The starting design was a nanobody of 122 residues, modelled against pullulanase-specific type II secretion system component B from Klebsiella pneumoniae. It lay with its CDR3 extended along a target strand, while CDR2 and part of the framework covered neighboring strands. All structures here were computed, and every statement about binding rests on calculation rather than experiment. Residues are numbered sequentially along each chain, not by an antibody scheme.

Target sequence: MDSDTLPPLRYSAHVYASLPEKRSIVLNGKAWTEGDSPLPNLVVEQIQQDVTIFSFNGTTFTLAALEDWPGGKIDEEPKEE

Starting nanobody: QVQLVESGGGLVQAGGSLRLSCAASGRTDGITTMGWFRQAPGKERDIVAAISWDSEWTYYADSVKGRFTISRDNAKNTVYLQMNSLKPEDTAVYYCNAQSLDRSEGRMTISWGQGTQVTVSS

A model of the two together, with the target as the first chain:
């Protein structure tokens, strides 16, 4: 199994609220809240007004609200300290 | 491949200001988002702010809202972080970050700068 390939995400709804427990997004027809894992190794980290912050295999990335992910790899280039 | 070069860090007294810059070079045509993360000693790297490259959204961590402003200059492929009203708890290494989409390979790549130290003394 290709561990750095994230399957497509159809991002069809986005609800922002000041209380974190009231925030939600809909991915692939199901609602998720902050801290949820819609797929193995994918975490919904923060739902914000115009963007959702995710992590996949420990790599943080963002999708704008209602921006579909067409599927593909999420890679992190080496960083220097 | 995207190269990120940060500048503007330093030592400042509490209440002071600094402006960080991050210039992107290389294959910059795929950049969708740039931002700043920070890492204090003994802590994980946390997002500070992010800005869309082609639209109008920004994001700020609650701890910096009202004090920090992220901005961009697309002609220079540069993102800035204006840090005002600095506090000792803002002391960290600040990393520039870019998110790039390569449609031909079906790949999103996350790139990091080298980091720049910000130290806020009381």
């Amino acid at each position: 199994m290709d561990s750095d390939t994230l399957p497509p995400l159809r991002y069809s709804a986005h609800v922002y609220a000041s209380l974190p427990e009231k925030r939600s997004i809909v991915l692939n027809g199901k609602a998720w809240t902050e801290g949820d894992s819609p797929l193995p190794n994918l975490v919904v980290e923060q739902i914000q007004q115009d963007v959702t912050i995710f992590s996949f295999n420990g790599t943080t990335f963002t999708l704008a609200a209602l921006e579909d992910w067409p599927g593909g790899k999420i890679d992190e280039e080496p960083k220097e300290e | 491949q995207v190269q990120l070069v940060e500048s503007g860090g330093g030592l400042v007294q509490a209440g002071g200001s600094l402006r960080l810059s991050c210039a992107a070079s290389g294959r910059t045509d795929g950049i969708t988002t740039m931002g700043w993360f920070r890492q204090a000693p003994g802590k994980e790297r946390d997002i500070v702010a992010a800005i869309s490259w082609d639209s109008e959204w920004t994001y700020y961590a609650d701890s910096v809202k009202g004090r920090f402003t992220i901005s961009r200059d697309n002609a220079k492929n540069t993102v800035y972080l204006q840090m005002n009203s600095l506090k000792p708890e803002d002391t960290a290494v600040y990393y520039c970050n870019a998110q790039s989409l390569d449609r031909s390979e079906g790949r999103m790549t996350i790139s990091w700068g080298q980091g720049t130290q910000v130290t806020v003394s009381s």

The main chain of binder residues G106, M108 and I110 hydrogen-bonded to the target's backbone at K73, D75 and E77, much as strands pair in a sheet. Further along the binder, S111 and W112 hydrogen-bonded to the target's E77 and E76, respectively. Elsewhere, the binder's Q99 hydrogen-bonded to target T62, its F37 and I47 rested on target T60 and I53, and its W57 and Y59 covered the target between Q46 and I53.

The first variant, M108A, shortened a CDR3 methionine that had packed against the target's F61 and W69 while its backbone bonded to K73 and D75. It came out far behind the starting design in the prediction, and no reliable pose was found. Alanine can make the same backbone bonds, so the likely loss was the nonpolar bulk covering those aromatic rings.

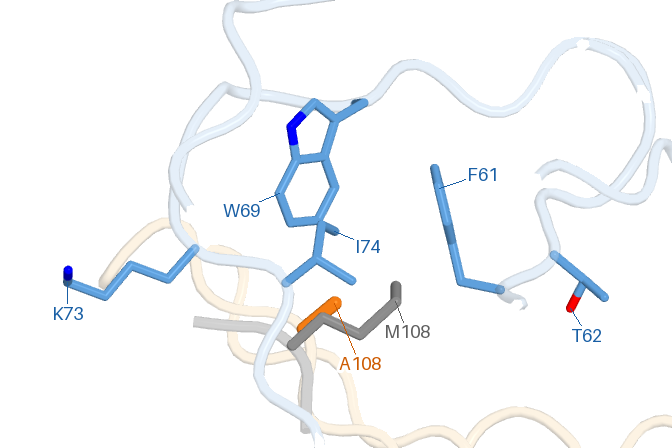
M108A near target F61, W69 and I74, with the old side chain in gray, the new one in orange and target residues in blue. The close-ups each come from a single predicted structure, whose polar contacts are dashed; only those that persist from model to model count as bonds in the text.

M108L replaced the same methionine, over target F61 and W69, with leucine. The calculation favored this variant, which became the best design so far. Leucine kept the aromatic contacts and backbone bonds and also reached target I74, although the binder's Q99 stopped packing on T62. A branched, less flexible side chain probably filled this hydrophobic patch more snugly.

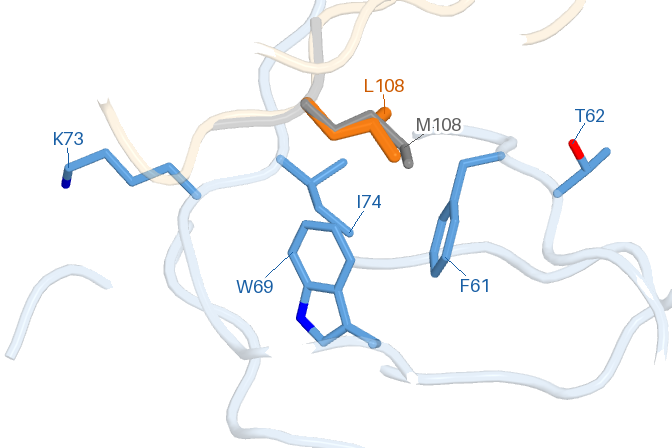
M108L beside target F61, T62, W69, K73 and I74.

The binder's I110 lay against target T59, F61 and E76, with backbone bonds to D75 and E77. Changing it to threonine, I110T, gave a variant that scored far below the best design so far and could not be placed on the target with confidence. Threonine retains the branching of isoleucine but is smaller and carries a hydroxyl, which presumably suited the surface of F61 poorly.

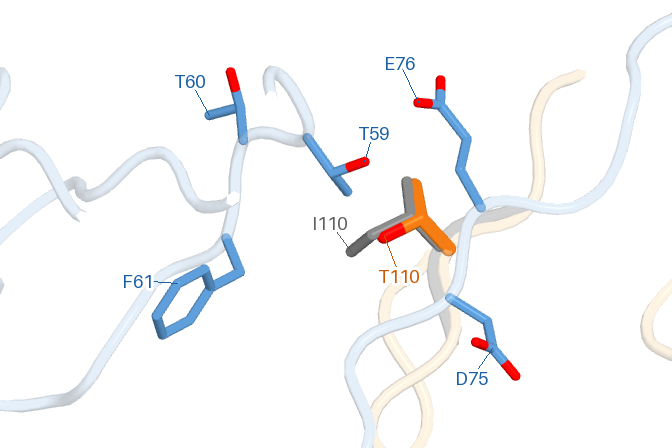
I110T laid onto the earlier design's pose, near target T59, F61 and E76.

I110L exchanged that isoleucine, with its contacts to target T59, F61 and E76, for its isomer. The variant was predicted to bind more weakly. Leucine preserved the backbone bonds and the packing on T59 and E76, but touched T60 in place of F61. Since size and hydrophobicity hardly differed, the site appeared to select for shape.

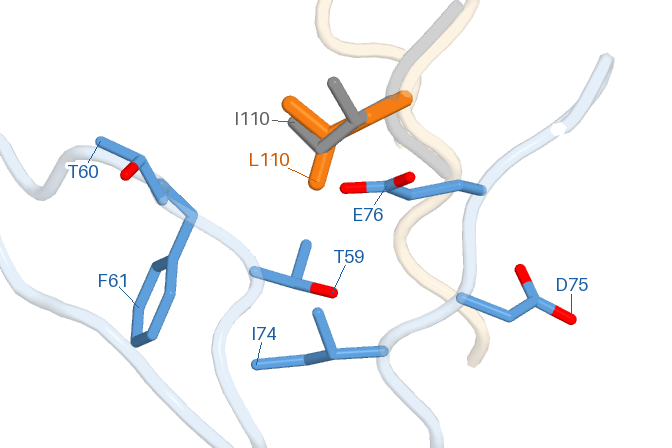
I110L among target T59, T60, F61 and E76.

G106L added a side chain to a CDR3 glycine whose only contact was a backbone bond to target K73. This variant came out ahead in the prediction and was carried forward. The bond persisted and the leucine made no steady new contact, so the interface did not explain the gain. Replacing a flexible glycine may have helped to hold the loop in its pairing conformation.

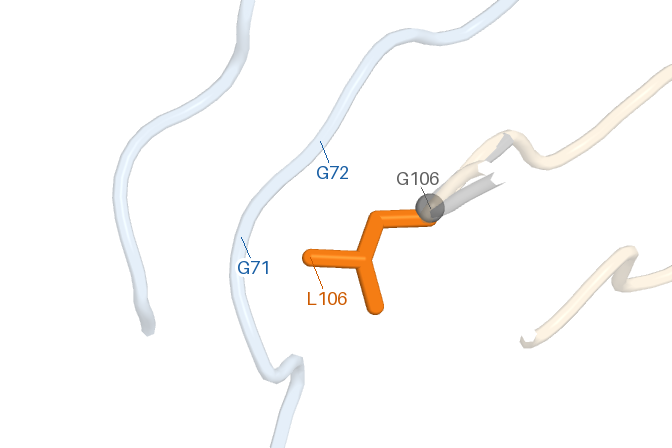
G106L next to target G71 and G72.

T109K put a lysine in place of the CDR3 threonine that packed on target E77. The calculation strongly disfavored it. Although the acidic D75 and E77 were nearby, lysine only grazed them, and the binder's I110 lost its contact with F61. Threonine's preference for extended strands may have kept its neighbor seated, a role for which a complementary charge was apparently no substitute.

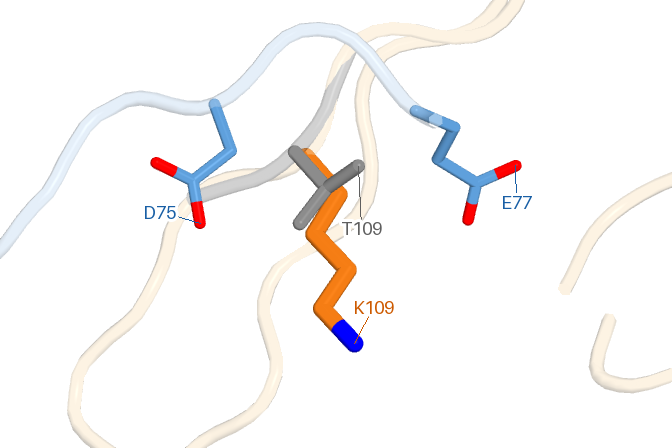
T109K with target D75 and E77.

L106Q made position 106 polar, where leucine had engaged the target only through its backbone bond to K73. The variant scored about level with the best design so far, and leucine was retained. Glutamine made the same bond and nothing more, suggesting that the earlier gain had not depended on hydrophobicity.

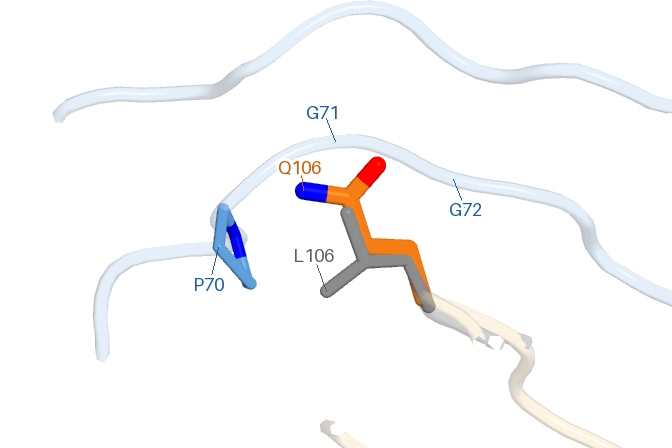
L106Q near target P70, G71 and G72.

In CDR1, G30L replaced a glycine that had no lasting contact with the target. By the model, this variant was more likely to bind, and it became the best design so far. Leucine made no steady contact either. Elsewhere, the binder's I47 gained packing on target I53, while its T33 lost a hydrogen bond to T62 and its W112 lost packing on E76. These mixed shifts offered no clear explanation, though an indirect effect on loop conformation was possible.

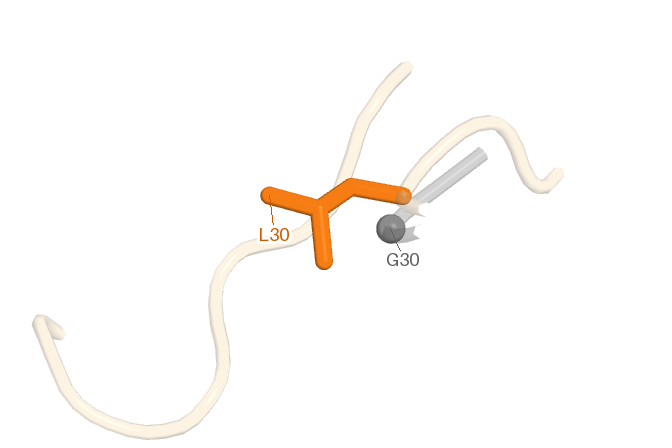
G30L, with no target residue close enough to be drawn.

The binder's R107 packed on target K73 and formed a salt bridge with D75. Its replacement by histidine, R107H, left the prediction essentially unchanged and was not kept. Histidine packed on both residues and hydrogen-bonded to D75, so a suitable polar partner for this aspartate seemed able to stand in for a full positive charge.

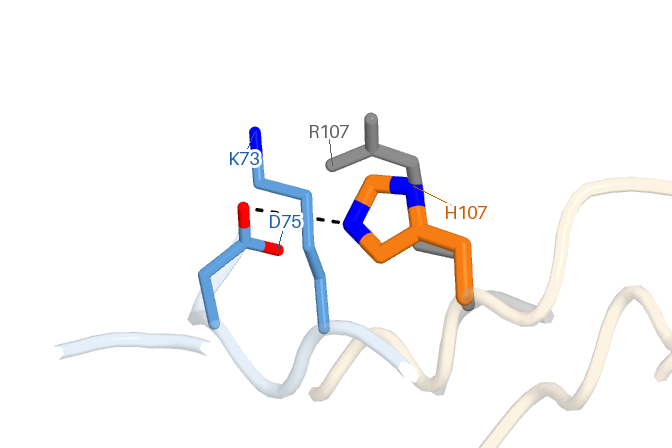
R107H beside target K73 and D75.

L108D introduced aspartate where the binder's leucine lay on target F61, W69 and I74. The variant was far less likely to bind, by the model, and yielded no dependable pose. Burying a carboxylate against nonpolar side chains strips it of water without supplying a partner. Together with the alanine result, this pointed to a need for hydrophobic bulk at position 108.

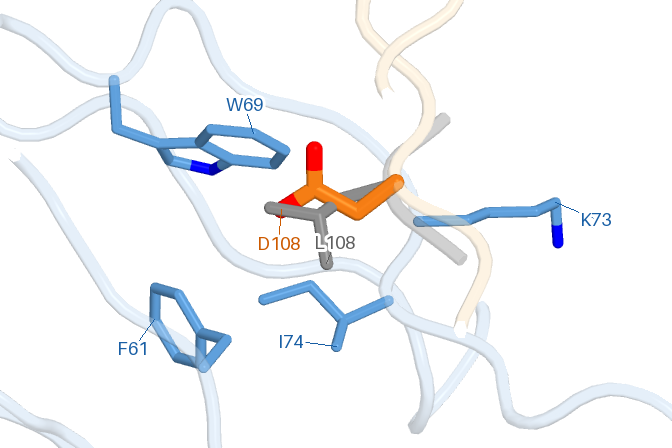
L108D laid onto the earlier design's pose, near target F61, W69 and I74.

R103N changed a CDR3 arginine that only brushed target E67. It scored below the best design so far. The asparagine made an equally marginal contact with P70, which left the decline largely unexplained. Arginine may have contributed a longer-range attraction to this acidic target.

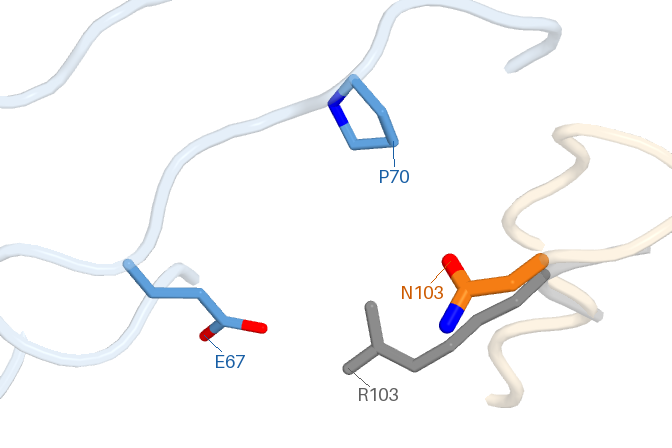
R103N with target E67 and P70.

R107E reversed the charge of the binder residue that lay on target K73 and bridged to D75. This variant fell far behind in the prediction, and its position on the target was uncertain. Glutamate could in principle pair with K73, but repulsion from D75 probably dominated. That reading agreed with the tolerance for histidine, which had kept a favorable interaction with the aspartate.

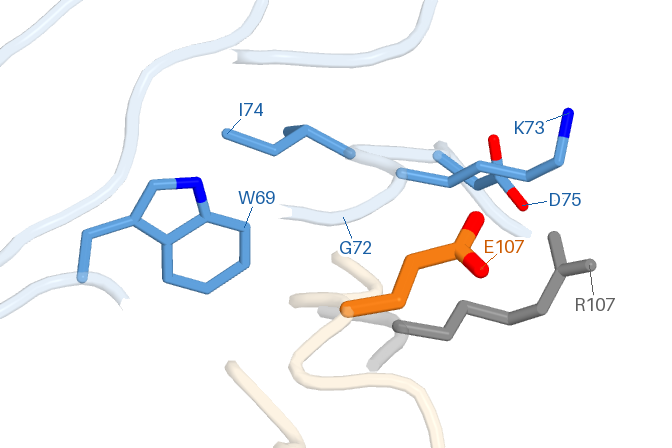
R107E laid onto the earlier design's pose, near target K73 and D75.

I110F placed an aromatic ring where the binder's isoleucine fitted against target T59, F61 and E76. The variant was predicted to bind much more weakly, with no trustworthy pose. The ring was probably too large to fit without disturbing the adjacent backbone pairing. Isoleucine had thus been preferred to a smaller polar residue, an isomer and a larger hydrophobe.

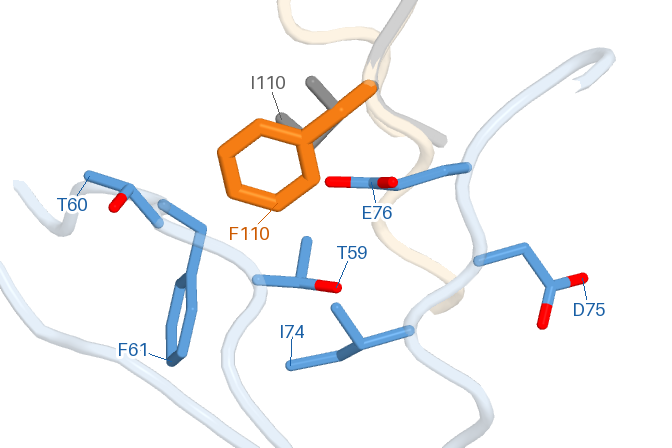
I110F laid onto the earlier design's pose, among target T59, T60, F61 and E76.

L101Y substituted tyrosine for a CDR3 leucine that packed on target W69. The change was favored by the calculation and carried forward. Tyrosine kept the W69 contact, extended onto P70 and hydrogen-bonded to the backbone of G71. This target loop seemed well suited to it, offering tryptophan and proline rings for packing and an accessible main chain for a polar group.

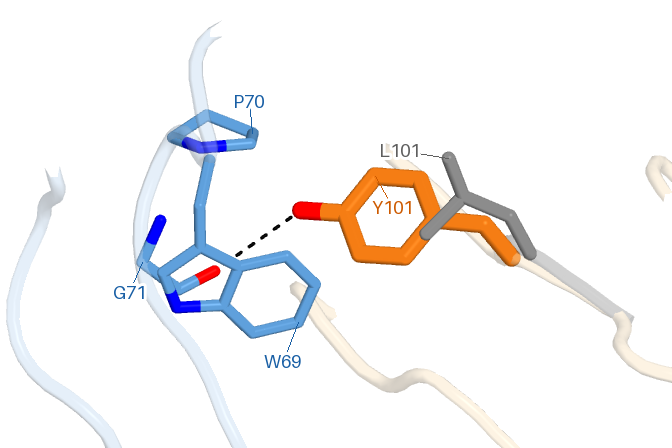
L101Y against target W69, P70 and G71.

In CDR2, W57L reduced the tryptophan that covered target D50 and V51 to leucine. The variant scored far below the best design so far. Leucine still touched D50 but no longer reached V51, suggesting that the broad indole ring was needed to span this part of the surface.

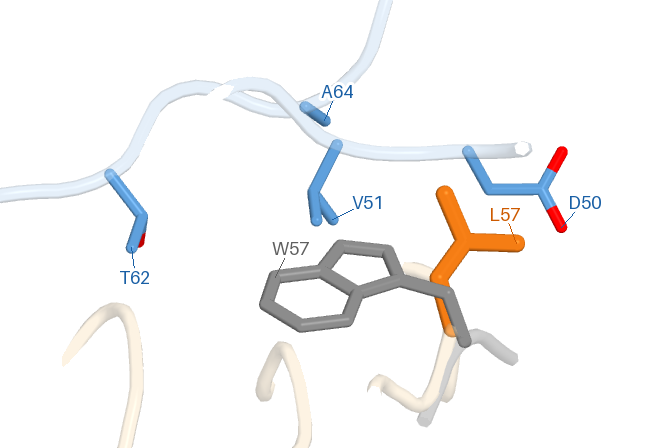
W57L near target D50, V51, T62 and A64.

L106I altered the branching at the binder position that bonded through its backbone to target K73. It came out behind in the prediction. The bond survived and isoleucine packed on G72, while the binder's W57 and Y59 picked up contacts with target A64 and V51, respectively. The added contacts did not account for a decline. Given that leucine and glutamine had fared alike, branching next to the backbone may have suited this part of the loop less well.

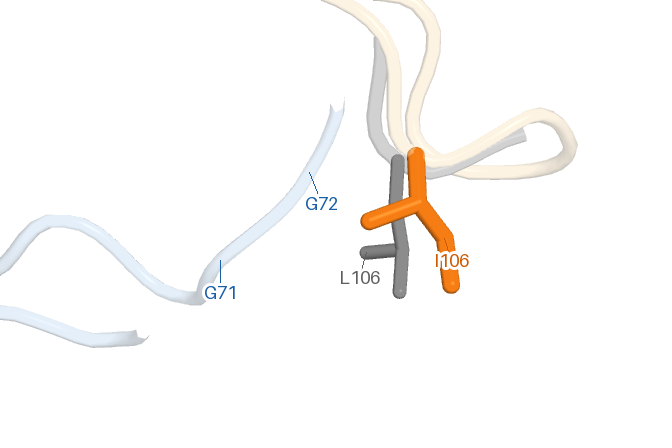
L106I next to target G71 and G72.

S55G removed the side chain of a CDR2 serine that made no steady contact with the target. The calculation showed no real preference, and serine stayed. Glycine also remained clear of the target, consistent with a position that contributed little to the interface.

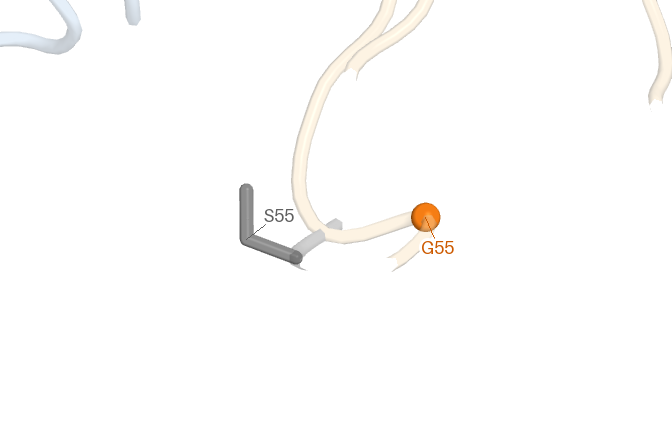
S55G with the old binder laid onto the new pose and no target residue close enough to be drawn.

T33A trimmed a CDR1 threonine that by then lay only lightly against target T62. The variant scored about the same as the best design so far and was not adopted. Alanine was similarly marginal at T62, and the binder's W57 gained packing there. The threonine hydroxyl therefore seemed dispensable in this background.

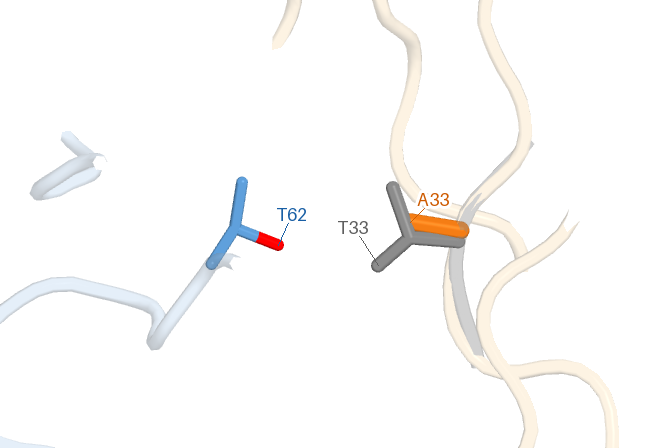
T33A beside target T62.

The best design overall combined M108L, G106L, G30L and L101Y. It came out far ahead of the starting design in the prediction, and its interface was modelled with confidence.

Final nanobody: QVQLVESGGGLVQAGGSLRLSCAASGRTDLITTMGWFRQAPGKERDIVAAISWDSEWTYYADSVKGRFTISRDNAKNTVYLQMNSLKPEDTAVYYCNAQSYDRSELRLTISWGQGTQVTVSS

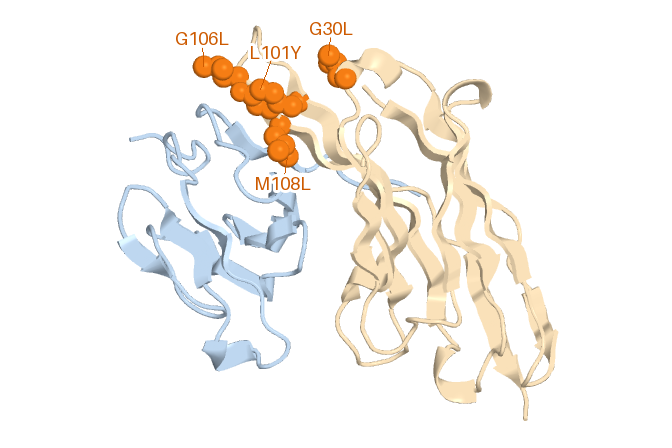
The whole final complex, with the target in pale blue, the binder in pale orange and the side chains that differ from the start as orange spheres.

Taken together, the predictions favored a binder that paired its CDR3 backbone with the target's K73 to E77 segment and covered the adjoining hydrophobic surface with closely fitting side chains. On the binder, this meant leucine at 108 against target F61, W69 and I74, isoleucine at 110 against T59 and F61, and threonine between them. Around that core, the calculation preferred tyrosine at 101 for the target's W69 to G71 loop, tryptophan at 57 over D50 and V51, and arginine or histidine at 107 facing D75. Leucine or glutamine at 106, leucine at 30 and arginine at 103 were also favored, for less certain reasons, while the changes at 33 and 55 made little difference. The model argued against a small or acidic residue at 108, any of the tested replacements at 110, an acid facing target D75, lysine at 109, isoleucine at 106 and a smaller side chain at 57.